# A nanobody against a Moraxellaceae pilus assembly protein

A phenylalanine on a beta strand marks this site on a pilus assembly protein from Moraxellaceae. Around it lie a glycine-rich loop, a pair of aspartates and loops bearing arginines. The binder is a 124-residue nanobody. Every structure and outcome here is a computed prediction, untested by experiment.

Target sequence: MQPPRPGGIINFPIREISNLQSCYMPFVLGGGLFIPSNRPVVLGDDVFVVTSLPESSERIPLTGKVIWISHRASGTRPAGFAIQLLGEEGIKFKNAAEKLLVGKLSSANPTFTL

Starting nanobody: QVKLEESGGGLVQAGGSLRLSCAASERTDSSYGMAWFRQAPGAEREFVAVIIFADDETYYADSVKGRFTISRDNAKVTVYLQMNNLKREDTAVYFCAVIRSQSDYDRGSRSFYWGQGTQVTVSS

Co-folded model of the target and the binder:
Amino acid sequence: MQPPRPGGIINFPIREISNLQSCYMPFVLGGGLFIPSNRPVVLGDDVFVVTSLPESSERIPLTGKVIWISHRASGTRPAGFAIQLLGEEGIKFKNAAEKLLVGKLSSANPTFTL
Amino acid sequence: QVKLEESGGGLVQAGGSLRLSCAASERTDSSYGMAWFRQAPGAEREFVAVIIFADDETYYADSVKGRFTISRDNAKVTVYLQMNNLKREDTAVYFCAVIRSQSDYDRGSRSFYWGQGTQVTVSS
């Protein structure tokens, strides 16, 4: 996992399906994404993320809104924050992510989020 | 605080072109990005294009790829949005935004600073 870029723009390529399963949040309206990070963020703030999905080299621009912050690592959950994905790019990402995760979204495996 | 001054909006026929400009009131360093968003009546604000100053990398919404080009003028802290082959669906208020560096988060600042917007209307 690469560190975020300076300036509120976050580079978060997702290389493995297991990483996608850990970070993707299907229960968030429009889809959600947990970003492991020690950088401070503010609830409700906009962020811009450049990501990619497993099995594709396409770089996907996403806009999101910070909806949850985990300040300290707890158990298997790293510190970081969750964003609600926005707009048509968010819907495209949600649909593609859920196709890759068919049969895994209700798994007993822990994720980085709720 | 950074102030943003958008210009270049107006009324244009479908198939036409416009060039939007956004001037920032303060110098930005290479860690900033600047972006264009738009908002049609009754809709949420949507991403259009961004340029990342560290490496001039650009990204576009799928709906505008191949028609819109974001660029900048390093000397004047100005970004441009060249909009070609305009469609009625492009009608919106276009907002410029500065996307601040991560170091600015520590001062309680928002990640995005928004301009006032400029109206683009595409007619038949």

Residues are numbered sequentially along each chain, not by an antibody scheme. That phenylalanine is target F48, and binder F47, V50 and I99 initially rest against it. All edits are to the binder, and each step is made on, and compared with, the best design so far.

## The CDRs around the target's glycine-rich loop

Step 1 makes S31G and Y105F, and the variant's predicted affinity is lower. Binder S31, in CDR1, only grazes target P6, while Y105, in CDR3, has no stable contact. The edits remove a small polar side chain and a ring hydroxyl, and the variant cannot be placed confidently on the target. Neither edit can be singled out, and both are dropped.

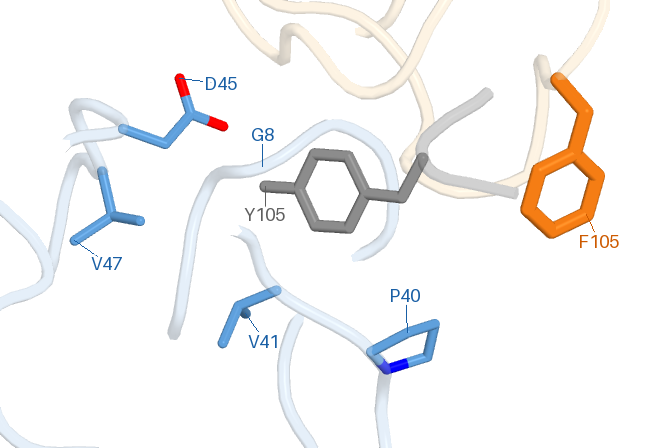
Y105F overlaid on the earlier pose near target G8, P40, V41, D45 and V47, with the old side chain gray, the new one orange and target residues blue. The close-ups each come from a single predicted structure, whose polar contacts are dashed; some don't hold up in repeat predictions, and the text doesn't count them.

In step 2, D104P gives a much weaker predicted binder, with no reliable pose. Binder D104 has no lasting contact to lose, so contacts do not explain this. Proline restricts the backbone, which may not suit CDR3 with the neighbors it has here.

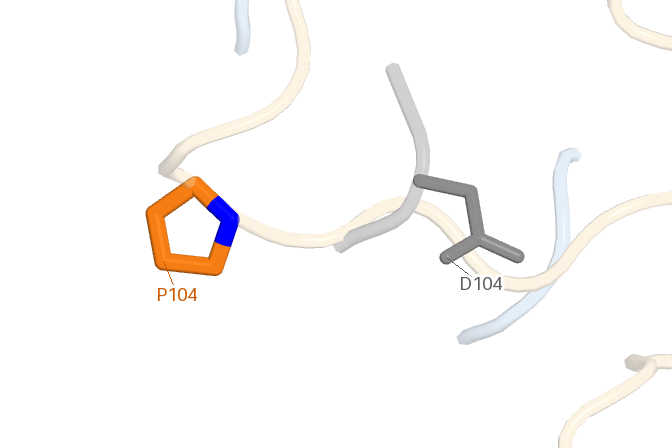
D104P overlaid on the earlier pose, with no target residue close enough to draw.

Under S31G and D55L, in step 3, the modelled interface becomes weaker and the pose uncertain. Binder S31 brushes target P6, and D55, in CDR2, does not engage the target. Both variants with G31 fare worse, so a looser CDR1 is a possible cause, but G31 is never tried alone.

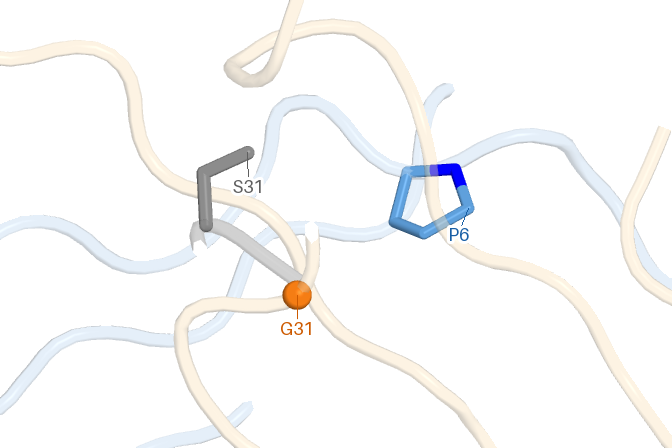
S31G beside target P6.

For predicted binding, I52F with D55N in step 4 is strongly detrimental. Binder I52 lies against target I9, a pairing of two branched hydrocarbon side chains. Phenylalanine is larger and flatter and may fit poorly there, while asparagine removes a charge that has no steady partner. No dependable pose emerges to separate the effects.

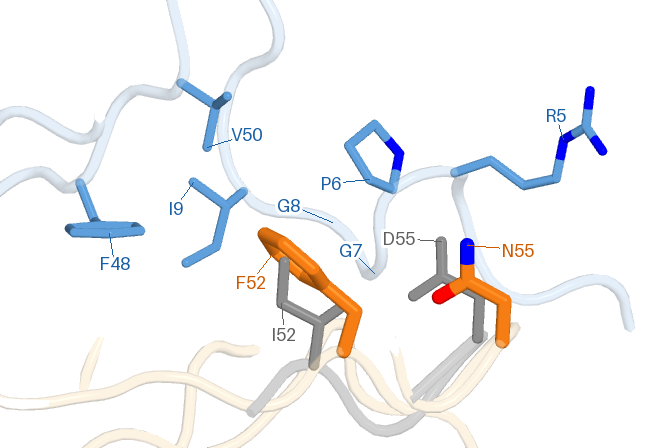
I52F and D55N with target R5 through I9, F48 and V50.

All told, the I52T and D55K variant of step 5 is expected to bind more weakly, and its placement is unresolved. Threonine offers target I9 a smaller, more polar surface, and lysine reverses the charge at binder position 55. Steps 4 and 5 suggest that isoleucine suits position 52, though both also replace D55.

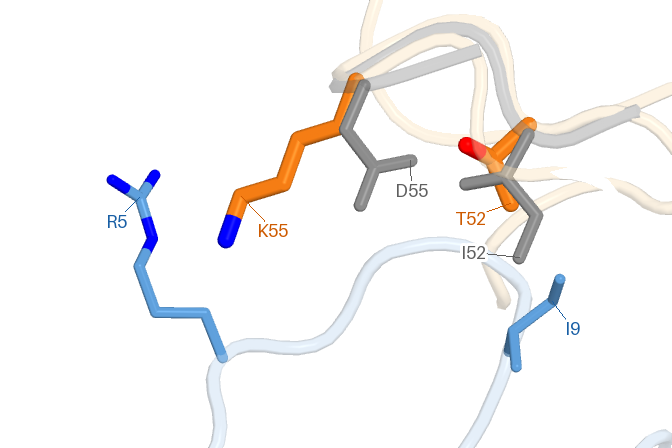
I52T and D55K with target R5 and I9.

Step 6 makes S101A, and computed affinity falls. Binder S101, in CDR3, skims target P6, G7 and G8, and the alanine variant has no trustworthy pose. Only a hydroxyl is removed, so that group may support the loop's shape or suit its partly wet surroundings.

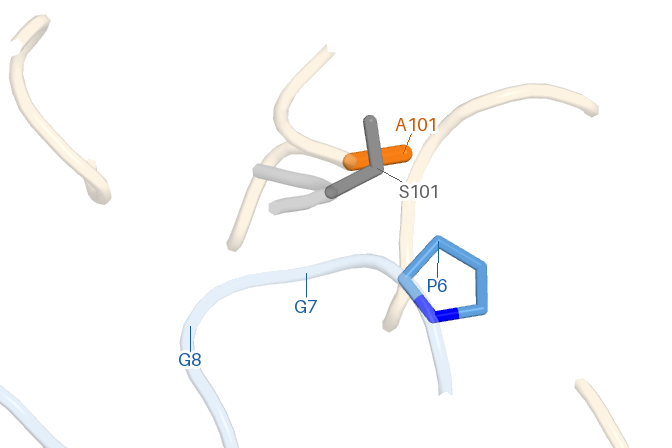
S101A beside target P6, G7 and G8.

In step 7, S101D makes a far weaker predicted binder, again without a clear pose. The target's proline and glycines offer no positive charge to balance a carboxylate. Together with step 6, this suggests a preference for a small, neutral, polar side chain.

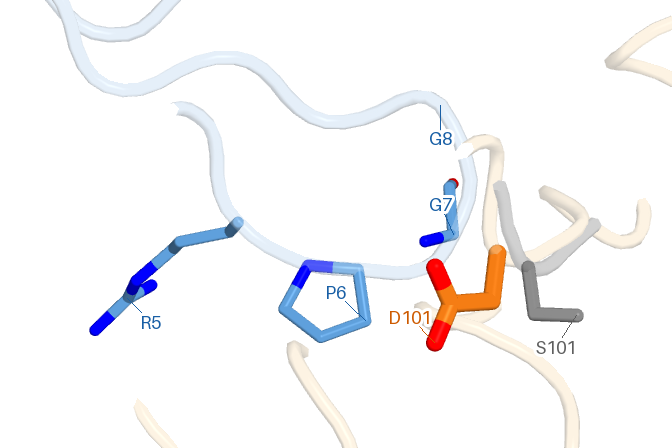
S101D overlaid on the earlier pose near target R5, P6, G7 and G8.

Under S31T and R100K, in step 8, the modelled interface becomes much weaker and no firm pose is found. Binder S31 lightly touches target P6, and R100 makes a backbone-to-backbone hydrogen bond with target G8. Lysine keeps both the charge and the backbone atoms, so these contacts do not readily explain the loss. The starting nanobody remains the best design so far.

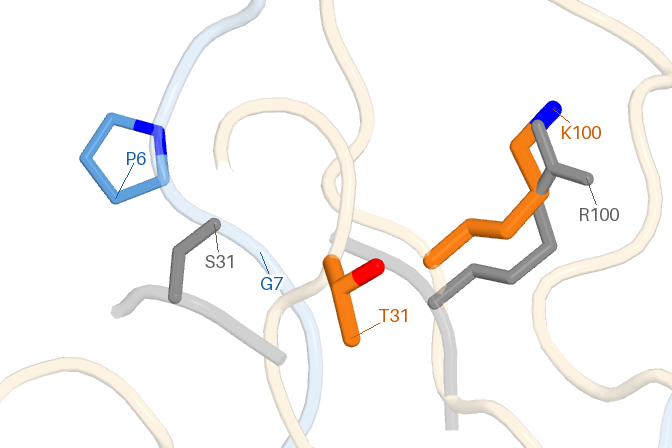
R100K and S31T with target P6 and G7.

## The surfaces at target I9 and P40

For predicted binding, G33A with Q102P in step 9 is strongly beneficial. Binder G33, in CDR1, hardly reaches target I9, whereas the methyl of A33 packs against it. In CDR3, Q102 leans on target R39, and its replacement P102 sits against target P40. Binder F47 also gains contact with target E89.

Both edits add compact nonpolar surface and limit backbone freedom, which plausibly improves the fit, though their shares are unknown. Both are carried forward in the new best design so far.

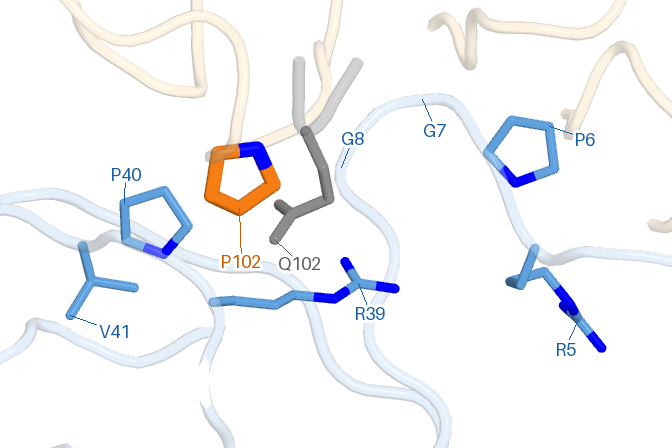
Q102P with target R39, P40, V41 and R5 through G8.

## Around target F48, D45 and R59

All told, step 10's E57Y and I99W variant is predicted to bind far more weakly. In the best design so far, binder E57 forms salt bridges with target R5 and R59, and I99 nestles among target G8, I9 and F48. Tyrosine cannot supply the negative charge, and tryptophan may be too bulky. Either could account for the lack of a credible pose.

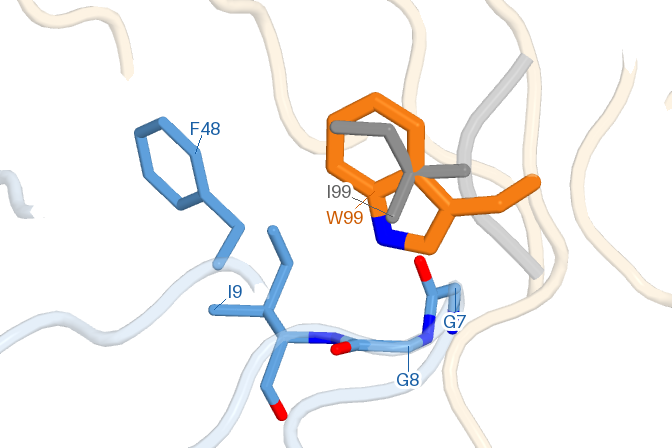
I99W overlaid on the earlier pose near target G7, G8, I9 and F48.

Step 11 makes R100S and Y105N, and expected affinity is much lower, with the pose left uncertain. Binder R100 now only grazes target G7 and G8, and Y105 has no stable contact. Direct contacts explain little, although these large side chains may help hold CDR3 in shape.

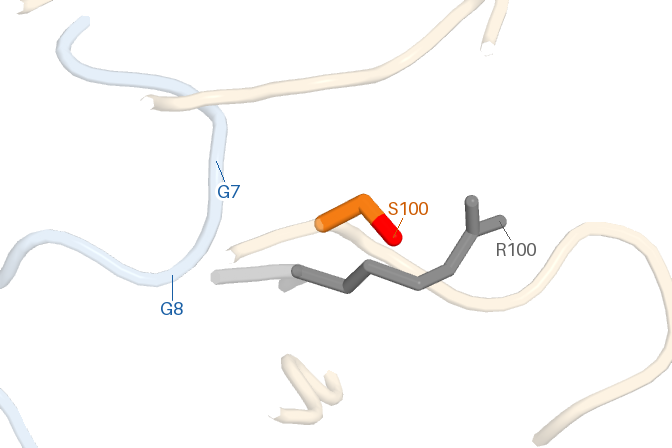
R100S overlaid on the earlier pose near target G7 and G8.

In step 12, S111T with F112Y yields a much weaker predicted binder that cannot be reliably positioned. Binder S111 hydrogen-bonds to target D45 through both backbone and side chain, and F112 covers target D46, V47 and F48. An added methyl could disturb those bonds, or an added hydroxyl could crowd the ring's seat. Either would imply little spare room along this strand.

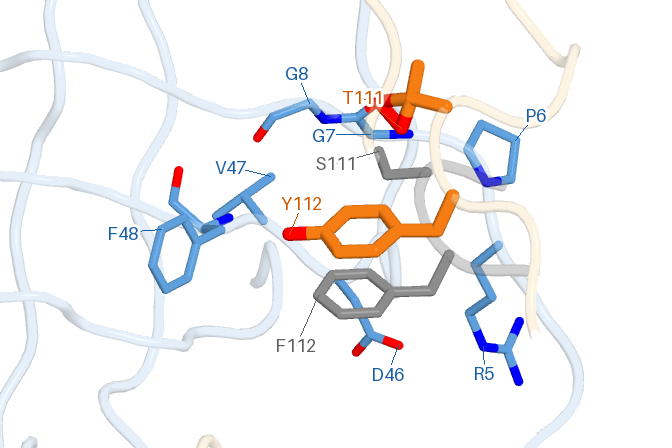
F112Y and S111T with target D46, V47, F48 and R5 through G8.

Under Y59D and I99V, in step 13, the computed interface becomes far weaker, with no convincing pose. Binder Y59 lies across target V50, R59 and P61 and hydrogen-bonds to that arginine. Aspartate complements the arginine's charge but lacks the ring's broad surface. Valine offers target G8, I9 and F48 less to pack against. Position 99 may need isoleucine's size, but neither this step nor step 10 isolates it.

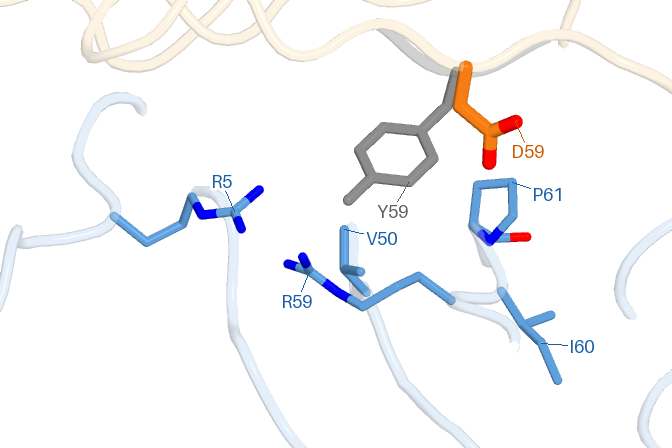
Y59D overlaid on the earlier pose near target R5, V50, R59, I60 and P61.

For predicted binding, S101R with F112L in step 14 is highly detrimental, and the pose shifts. Binder S101 skims target G7 and G8, whereas R101 presses on G7 and brings its positive charge close to target R39. L112 keeps contact with target D46 but loses the V47 and F48 contacts of F112. Repulsion and lost packing may both contribute. Nothing from steps 10 to 14 is kept.

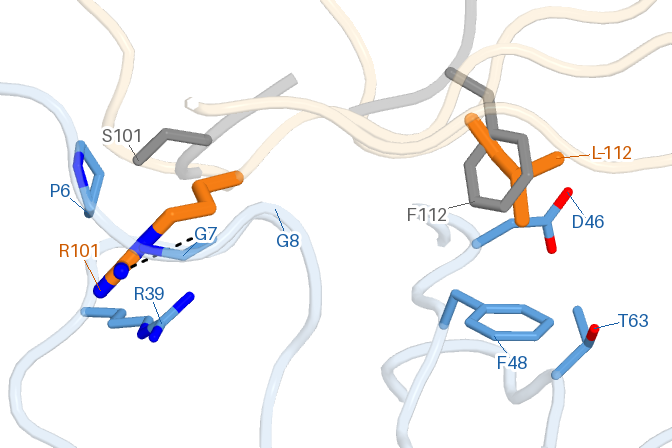
S101R and F112L with target P6, G7, G8, R39, D46, F48 and T63.

## The middle of CDR3, and CDR1

All told, step 15's D104P variant is predicted to bind more strongly. Binder D104 has no steady partner, but P104 packs against target P40, and binder R110 gains contact with target V42. The same edit is strongly unfavorable in step 2, and the only sequence differences now are A33 and P102. Perhaps P102 arranges CDR3 so that a second proline can reach target P40. P104 joins the best design so far.

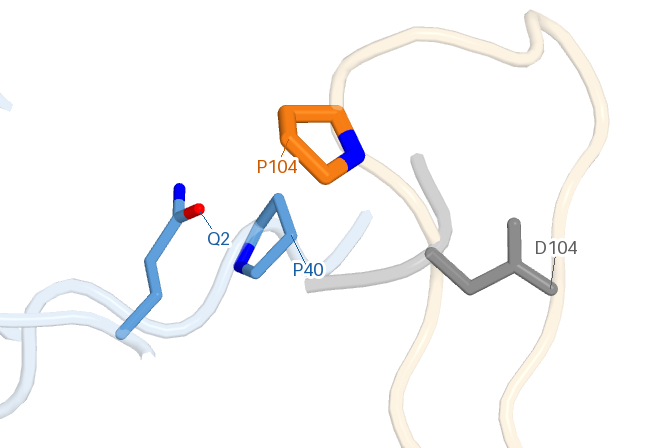
D104P with target Q2 and P40, the old binder overlaid on the new pose.

Step 16 makes S30P and Y105F, and predicted affinity is higher. Neither position holds a steady target contact before or after, so any benefit is probably indirect, perhaps through a stiffer CDR1. Y105F also appears in the weaker variant of step 1, with a different partner and background, so its own effect is unknown. Both edits are kept.

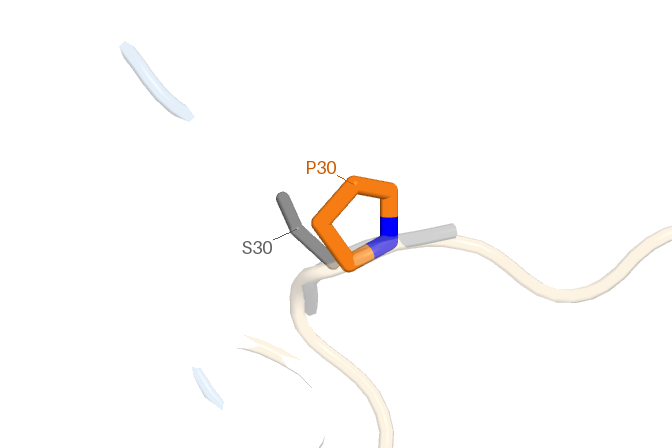
S30P, with no target residue close enough to draw.

## The whole interface

The overall best design carries S30P, G33A, Q102P, D104P and Y105F. It is predicted to bind far better than the starting nanobody, and its interface is modelled with confidence.

Final nanobody: QVKLEESGGGLVQAGGSLRLSCAASERTDPSYAMAWFRQAPGAEREFVAVIIFADDETYYADSVKGRFTISRDNAKVTVYLQMNNLKREDTAVYFCAVIRSPSPFDRGSRSFYWGQGTQVTVSS

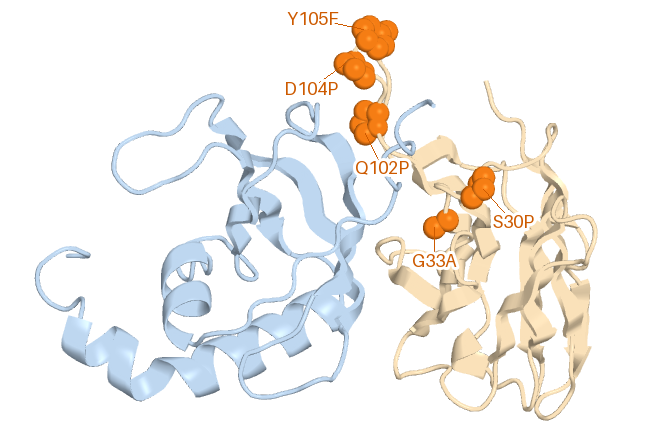
The final complex, with the target pale blue, the binder pale orange and side chains that differ from the start as orange spheres.

The predictions favor a closely fitted nonpolar center. Binder F47, V50, I99 and F112 surround target F48, while A33, I52 and I99 meet target I9. Isoleucine appears to suit positions 52 and 99, and phenylalanine position 112. Beside them, the aromatic ring of binder Y59 spans target V50, R59 and P61. Prolines at binder 102 and 104 cover target P40, with P104 favored only once A33 and P102 are present.

Polar contacts border this center. The acidic binder residues E57 and D62 pair with target R59 and K92, respectively. The small hydroxyl-bearing S111 hydrogen-bonds to target R39, D45 and the D46 backbone, next to binder R110, which lies along target V42 and D45. Binder S31 makes a backbone hydrogen bond with target G8.

The clearest changes to avoid are alanine and aspartate at binder position 101, where the predictions favor serine and a variant with arginine also fares poorly. On the less direct evidence of paired edits, they also argue against resizing the central hydrophobic side chains, giving up binder E57 or Y59, and replacing S31, D55, R100 or S111.